Engineer: The target is a gene transfer agent family protein from Alphaproteobacteria: MISVTGFFGDQERAFTLTDDMLLELEAKTGAGVGTIFQRLTAQAFGLADLVEVIRLGLIGGGCNPQEAERLVNAYARNRPISEILPLATTILAARWLGTEEVQHAD
The starting nanobody, numbered sequentially along its chain, is: QVQLVETGGGLVQPGGSLKLSCAASGSTFSDLNMGWYRQAPGKQRELVATMFPGGYIISEDSVKGRFTISRDNAKNTVYLQMNSLKPEDTAVYYCNAFPPQNIRPRYWGQGTQVTVSS

The predicted pose of the binder on its target:
């Protein structure tokens, strides 16, 4: 499985959008994951897109739901968007990365 | 165009360590995700680890705790420290770079062979 790590708030934290977390993200934002990703890259996102990606990534990474809510309230909400957009983009992008088809031309 | 040159591959015994380096040349490097894929014979090329802007790392769980990616922006170089190597880590390791907004691997190095055998 592919996962994300990096500094968030006061320490290194793990983020994983499991299938269950992706389904919850889609339900809470009202859009499919492809549309959400397009919103992020086209600067057409809502605040909920960013905060929910981070919160559900924390839960999927092993954080309990109450702590995930506390962390996003402390370190994501009411913060400059430029601080949280890279993290949200990375968490979502991890669901696109994995194997690459290799053409053996010669 | 971005050119990527890998070094540091070789033959090593199980449990050993290697450090791979990838030097990038060309235009703006701080804007690129940089990292490592590997390809074992008969398999597709698979993600090992990549570093996104802000220091966020995407990695395959099977190498977590054994492999560490790091980056030196002053030298335009990304590193892969590989510890506790296993025979299943045997592969050609490729450096990779791509823009964050376009998560399709764009630039590849030529690869460096890592062989783990007794």
């Amino acid at each position: 499985m592919i996962s994300v790590t990096g500094f968030f708030g006061d320490q290194e934290r793990a983020f994983t959008l499991t299938d269950d977390m992706l389904l919850e993200l889609e339900a809470k934002t009202g859009a499919g994951v492809g549309t959400i990703f397009q919103r992020l890259t086209a600067q057409a996102f809502g605040l909920a897109d960013l905060v929910e990606v981070i919160r559900l990534g924390l839960i999927g990474g092993g954080c309990n739901p109450q702590e995930a809510e506390r962390l996003v309230n402390a370190y994501a909400r009411n913060r400059p968007i430029s601080e949280i957009l890279p993290l949200a983009t990375t968490i979502l992008a991890a669901r696109w990365l994995g194997t690459e088809e290799v053409q053996h031309a010669d | 165009q971005v050119q990527l040159v890998e070094t540091g591959g070789g033959l090593v015994q199980p449990g050993g360590s290697l450090k791979l380096s990838c030097a990038a040349s060309g235009s703006t490097f701080s804007d690129l995700n940089m990292g490592w894929y590997r390809q074992a014979p008969g398999k597709q090329r698979e993600l090992v680890a990549t570093m996104f802007p802000g220091g966020y790392i995407i990695s395959e769980d099977s190498v977590k705790g054994r492999f560490t990616i790091s980056r030196d922006n002053a030298k335009n170089t990304v590193y892969l420290q590989m510890n506790s190597l296993k025979p299943e880590d045997t592969a050609v390791y490729y450096c990779n770079a791509f823009p964050p907004q376009n998560i399709r691997p764009r630039y590849w190095g030529q690869g460096t062979q890592v062989t783990v055998s007794s």

Analyst: All structures and binding outcomes here are computed predictions, with no affinity measurements behind them.

Engineer: What does Y56K do? In the binder's CDR2, Y56 rests against target G6, L87 and T90 and hydrogen-bonds to the F7 backbone.

Analyst: It brings a large predicted loss, and the binder can no longer be placed reliably. A flexible, charged lysine probably cannot replace the ring's broad packing surface.

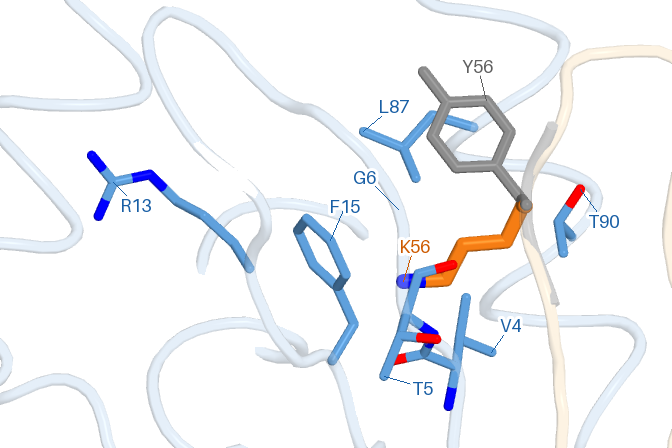
Y56K overlaid on the earlier pose near target G6, L87 and T90, with the old side chain gray, the new one orange and target residues blue. These views use one predicted model apiece and draw its polar contacts as dashes; the text follows the consensus of the predictions, so the two can differ.

Engineer: And S59R? This CDR2 serine pairs backbone to backbone with target S3.

Analyst: Predicted binding is essentially unchanged, so the starting design stays. Arginine keeps the backbone bond, which needs no particular side chain, though binder K64 loses its hydrogen bond to S3.

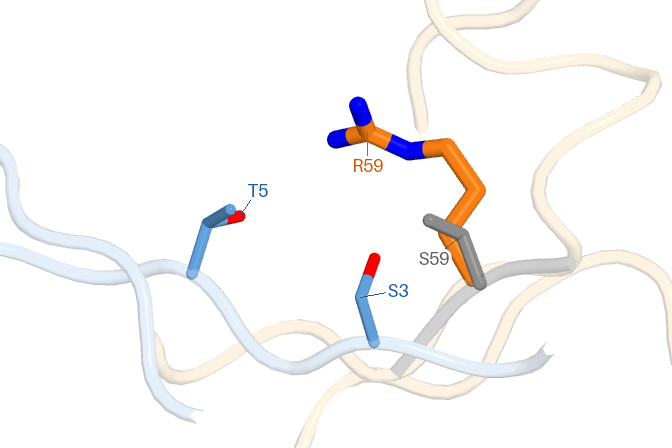
S59R beside target S3 and T5.

Engineer: What about Y56D, replacing the ring that meets target G6, L87 and T90?

Analyst: That is predicted to impair binding severely, leaving the pose uncertain. Aspartate is short, and its charge likely suits the surface around L87 poorly.

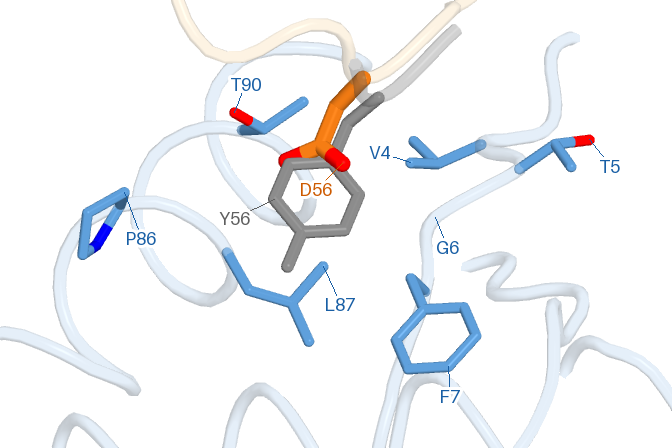
Y56D near target G6, F7, L87 and T90.

Engineer: How does Y56A fare at the same spot?

Analyst: It gives a predicted loss, milder than with either charge. Alanine reaches only target T90, which suggests that the ring's packing matters and that adding a charge costs more than simply removing it.

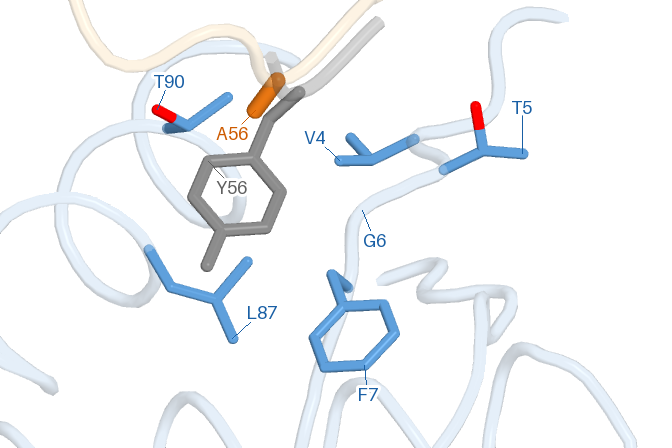
Y56A near target G6, L87 and T90.

Engineer: Binder I58, also in CDR2, sits against T90, A94 and L97 of the target. What happens with I58F?

Analyst: The predicted loss is large, and no dependable pose emerges. Phenylalanine is hydrophobic too, but probably too bulky for this space beside the target's helix.

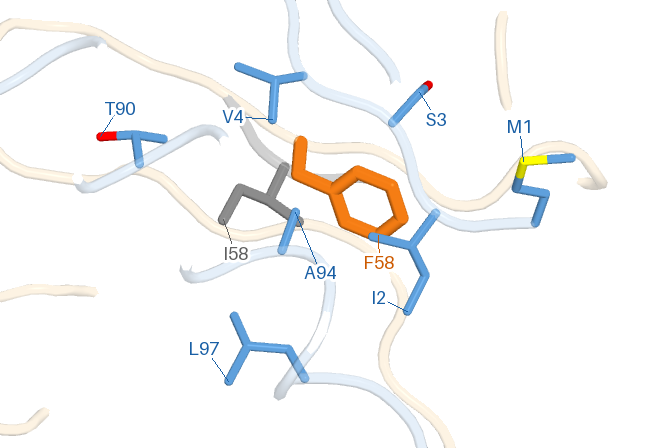
I58F overlaid on the earlier pose near target T90, A94 and L97.

Engineer: What of G55A? That CDR2 glycine only grazes target T5.

Analyst: It is predicted to impair binding, and the placement becomes uncertain. So faint a contact does not explain this; the loop may need a backbone shape that glycine adopts most easily.

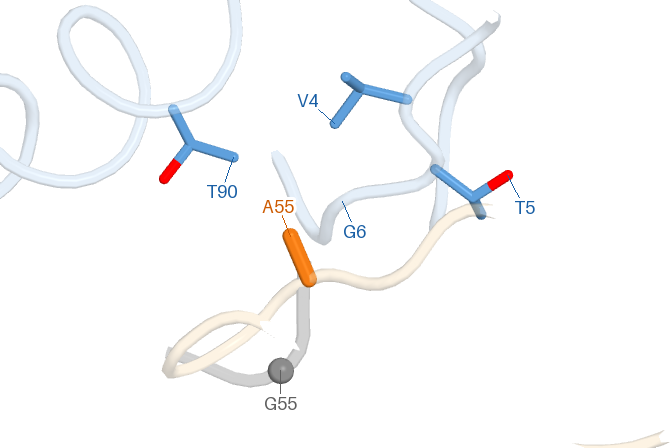
G55A near target T5 and G6.

Engineer: And I58P, in place of the isoleucine touching target T90, A94 and L97?

Analyst: A large predicted loss follows, with no settled binding arrangement. Proline restricts the backbone and likely distorts the stretch where binder residues 57 and 59 pair with the target's strand.

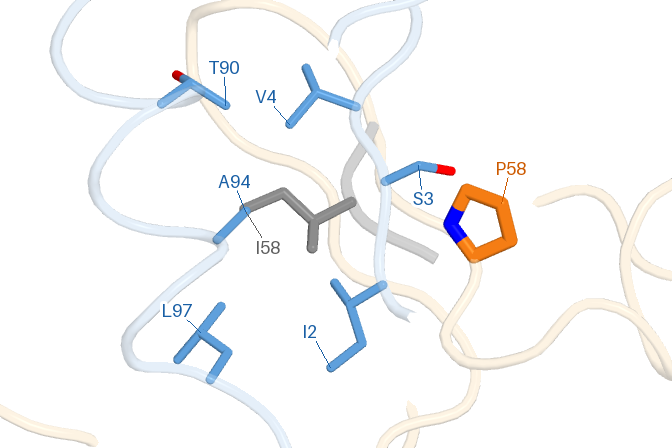
I58P overlaid on the earlier pose near target V4, A94 and L97.

Engineer: In CDR3, binder F98 leans on target L97. What does F98K do?

Analyst: It is predicted to impair binding sharply, and the pose is unreliable. Leucine offers a charge nothing to pair with, so lysine probably spoils a hydrophobic contact.

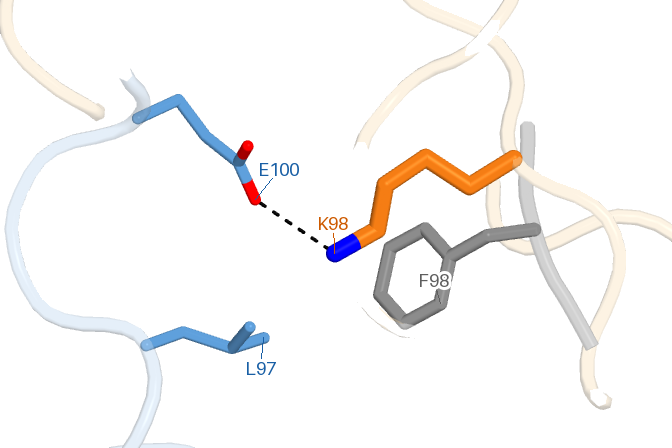
F98K near target L97 and E100.

Engineer: How about F52E? This CDR2 ring lies against target T90 and A93.

Analyst: The predicted loss is large, with no trustworthy placement. Glutamate would probably have to shed water against a largely nonpolar helix face without gaining a charged partner.

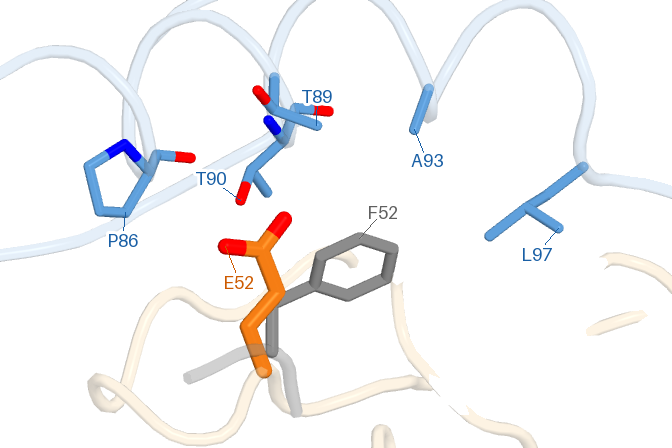
F52E overlaid on the earlier pose near target T90, A93 and L97.

Engineer: Binder I57 makes a backbone hydrogen bond with target T5. What comes of I57L?

Analyst: It is predicted to impair binding. The backbone bond survives, so the contacts give no explanation. Isoleucine branches at its beta carbon, which favors an extended strand, and leucine may support that shape less well.

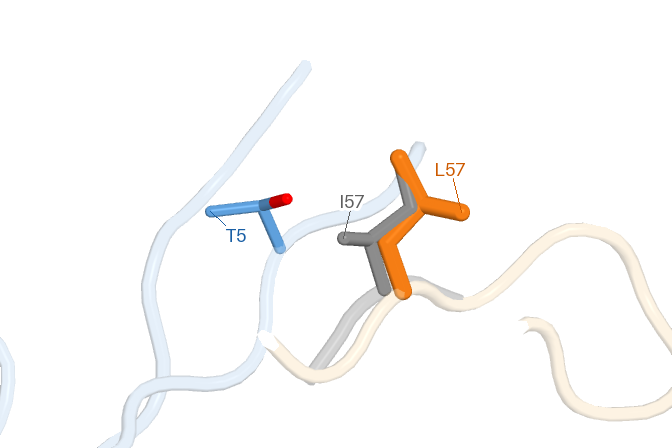
I57L beside target T5.

Engineer: And I57N, at that same pairing with target T5?

Analyst: Here the predicted loss is large and the pose is in doubt. Asparagine is polar and a poor strand former, consistent with this side chain helping to hold the backbone in shape.

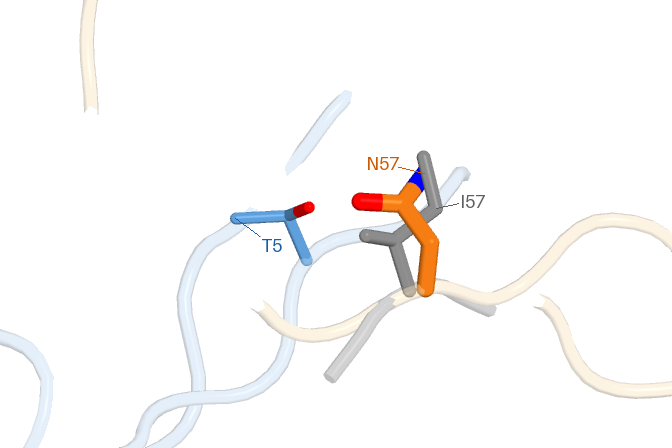
I57N overlaid on the earlier pose beside target T5.

Engineer: What does P105K do? The CDR3 proline touches target E100.

Analyst: It is predicted to improve binding, and this becomes the best design so far. K105 makes no lasting target contact, so a salt bridge cannot be credited. Binder Y37 gains a hydrogen bond to E100, perhaps because the loop relaxes without proline. A more positive charge near this acidic segment may also help.

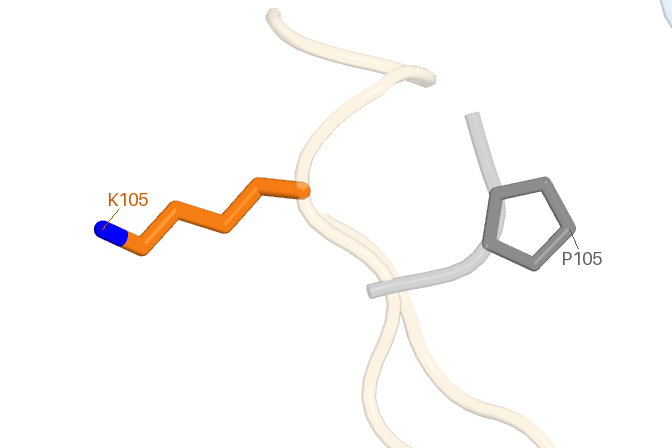
P105K with the old binder overlaid on the new pose and no target residue close enough to draw.

Engineer: With K105 in place, how does I58V fare against target T90, A94 and L97?

Analyst: It yields a predicted gain and is carried forward. Valine gives up T90 but keeps A94 and L97. It retains the beta branch with one carbon fewer, which probably fits a tight space more comfortably.

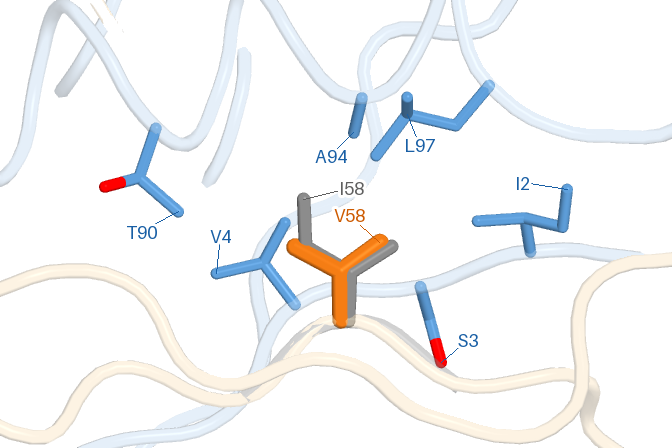
I58V near target T90, A94 and L97.

Engineer: On that design, what about Y56I? The tyrosine still meets target G6, L87, T90 and the F7 backbone.

Analyst: The result is a predicted loss. Isoleucine touches P86, L87 and T90 but misses G6 and F7. Elsewhere, binder Q44 gains a hydrogen bond to target E101 and binder V58 reaches target V4, while binder Y37 loses its bond to target E100. Tyrosine seems to span the target's strand and helix in a way isoleucine cannot.

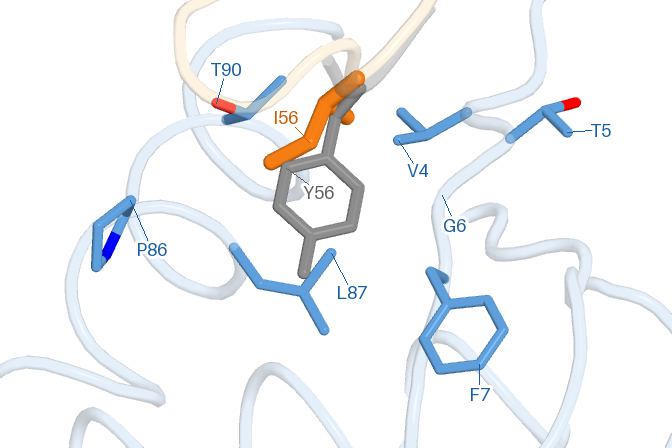
Y56I near target G6, F7, P86, L87 and T90.

Engineer: And S59L, where the binder's backbone pairs with target S3?

Analyst: That is predicted to impair binding. The pairing holds, while binder K64 loses its bond to S3. Arginine loses the same bond without a penalty, so the contacts do not account for the difference; this site may simply prefer a polar side chain.

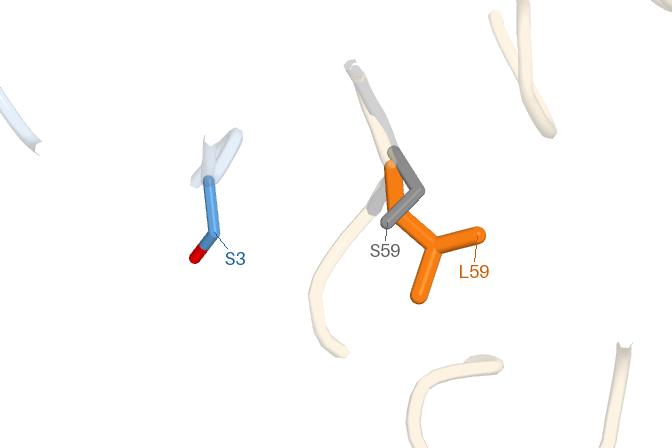
S59L beside target S3.

Engineer: Binder V58 rests on target A94 and L97. What happens with V58L?

Analyst: It causes a large predicted loss, even though leucine keeps both contacts and adds target I2 and V4. Touching more residues need not mean fitting better. Leucine branches farther out, and may crowd the site or support the strand less well.

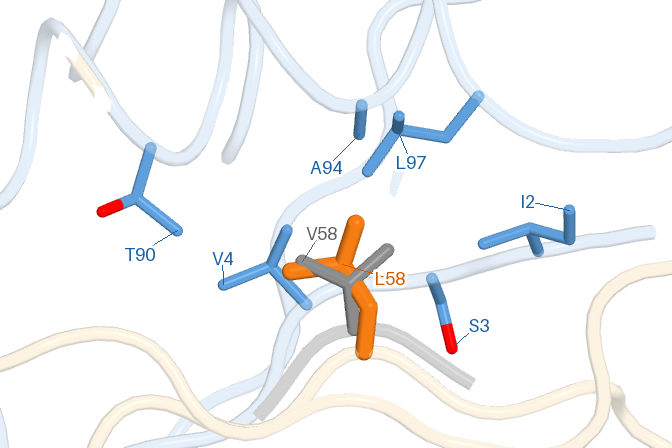
V58L near target I2, V4, A94 and L97.

Engineer: What about P100V in CDR3? The proline just brushes target T41 and T89.

Analyst: It is predicted to improve binding and joins K105 and V58 in the best design so far. Valine settles against target F37 and T89, likely turning a marginal contact into useful hydrophobic packing. Binder Q44 also gains a hydrogen bond to target E101, while binder Y56 picks up target P86 and loses its bond to F7.

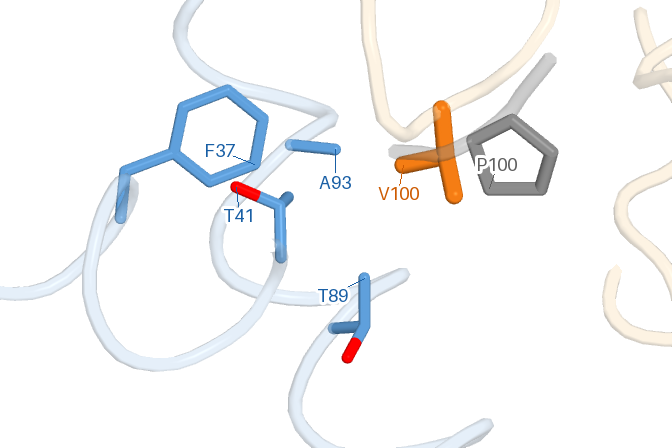
P100V near target F37, T41, T89 and A93.

Engineer: Y56 now contacts target G6, P86, L87 and T90. How does Y56I do in this setting?

Analyst: Again there is a predicted loss. Isoleucine keeps the helix contacts but misses G6, and binder Q44 and E60 lose their respective bond to target E101 and packing with target M1. Since the F7 bond is already absent, the ring's shape and reach probably matter in themselves.

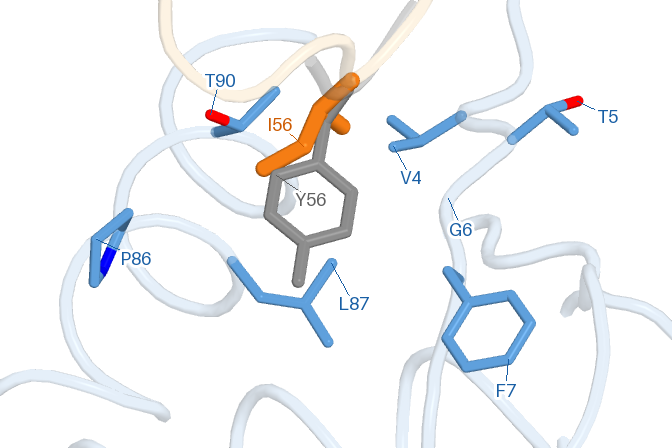
Y56I near target G6, P86, L87 and T90.

Engineer: And M34A? This CDR1 methionine has no persistent contact with the target.

Analyst: Predicted binding stays about level, and the replacement is not kept. Alanine makes no lasting contact either, as expected for a position away from the interface.

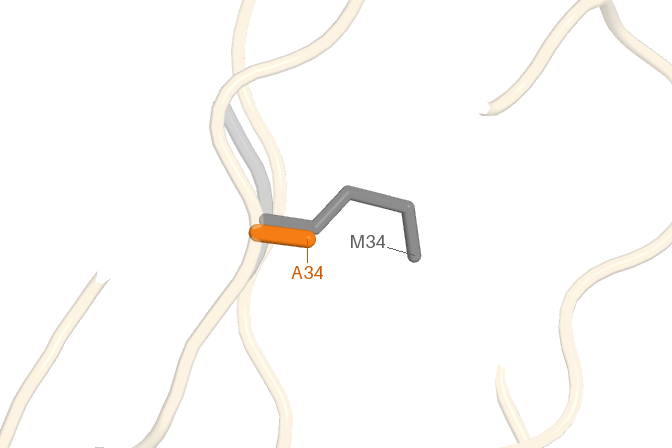
M34A, with no target residue close enough to draw.

Engineer: Which design comes out best overall?

Analyst: I58V+P100V+P105K, with a large predicted gain over the start and a confidently modelled interface. Its sequence is: QVQLVETGGGLVQPGGSLKLSCAASGSTFSDLNMGWYRQAPGKQRELVATMFPGGYIVSEDSVKGRFTISRDNAKNTVYLQMNSLKPEDTAVYYCNAFPVQNIRKRYWGQGTQVTVSS

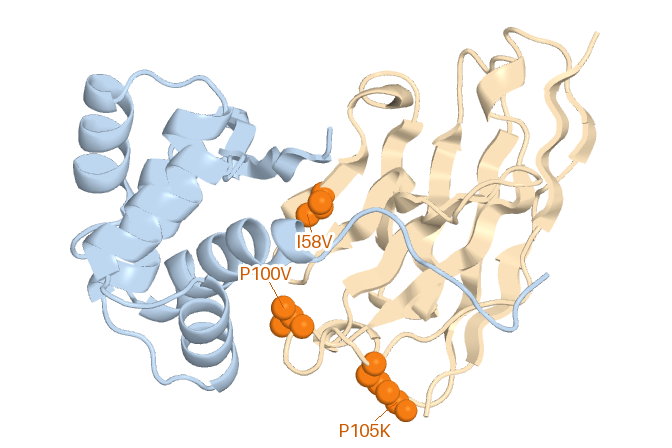
The whole final complex, with the target pale blue, the binder pale orange and the side chains changed from the start shown as orange spheres.

Engineer: So what does this target want from a binder?

Analyst: The predictions favor backbone pairing with the target's N-terminal segment, where binder I57, S59 and D61 meet T5, S3 and M1. Position 57 does best with isoleucine, 59 accepts serine or arginine, and 55 prefers glycine to alanine.

They also favor well-fitted hydrophobic packing: binder Y56 across target G6, P86, L87 and T90, and binder F52 and F98 around target L97. Small, beta-branched valines suit binder position 58, against target A94 and L97, and position 100, against target F37 and T89.

The target's acidic loop is met by binder Y37, Q44, R45 and W108, with a modelled salt bridge from binder R106 to target E100, though those positions are untested. Nearby, lysine is favored over proline at binder position 105.

The predictions argue against the charges tried at 52, 56 and 98, leucine or asparagine at 57, leucine at 59, and phenylalanine, leucine or proline at 58.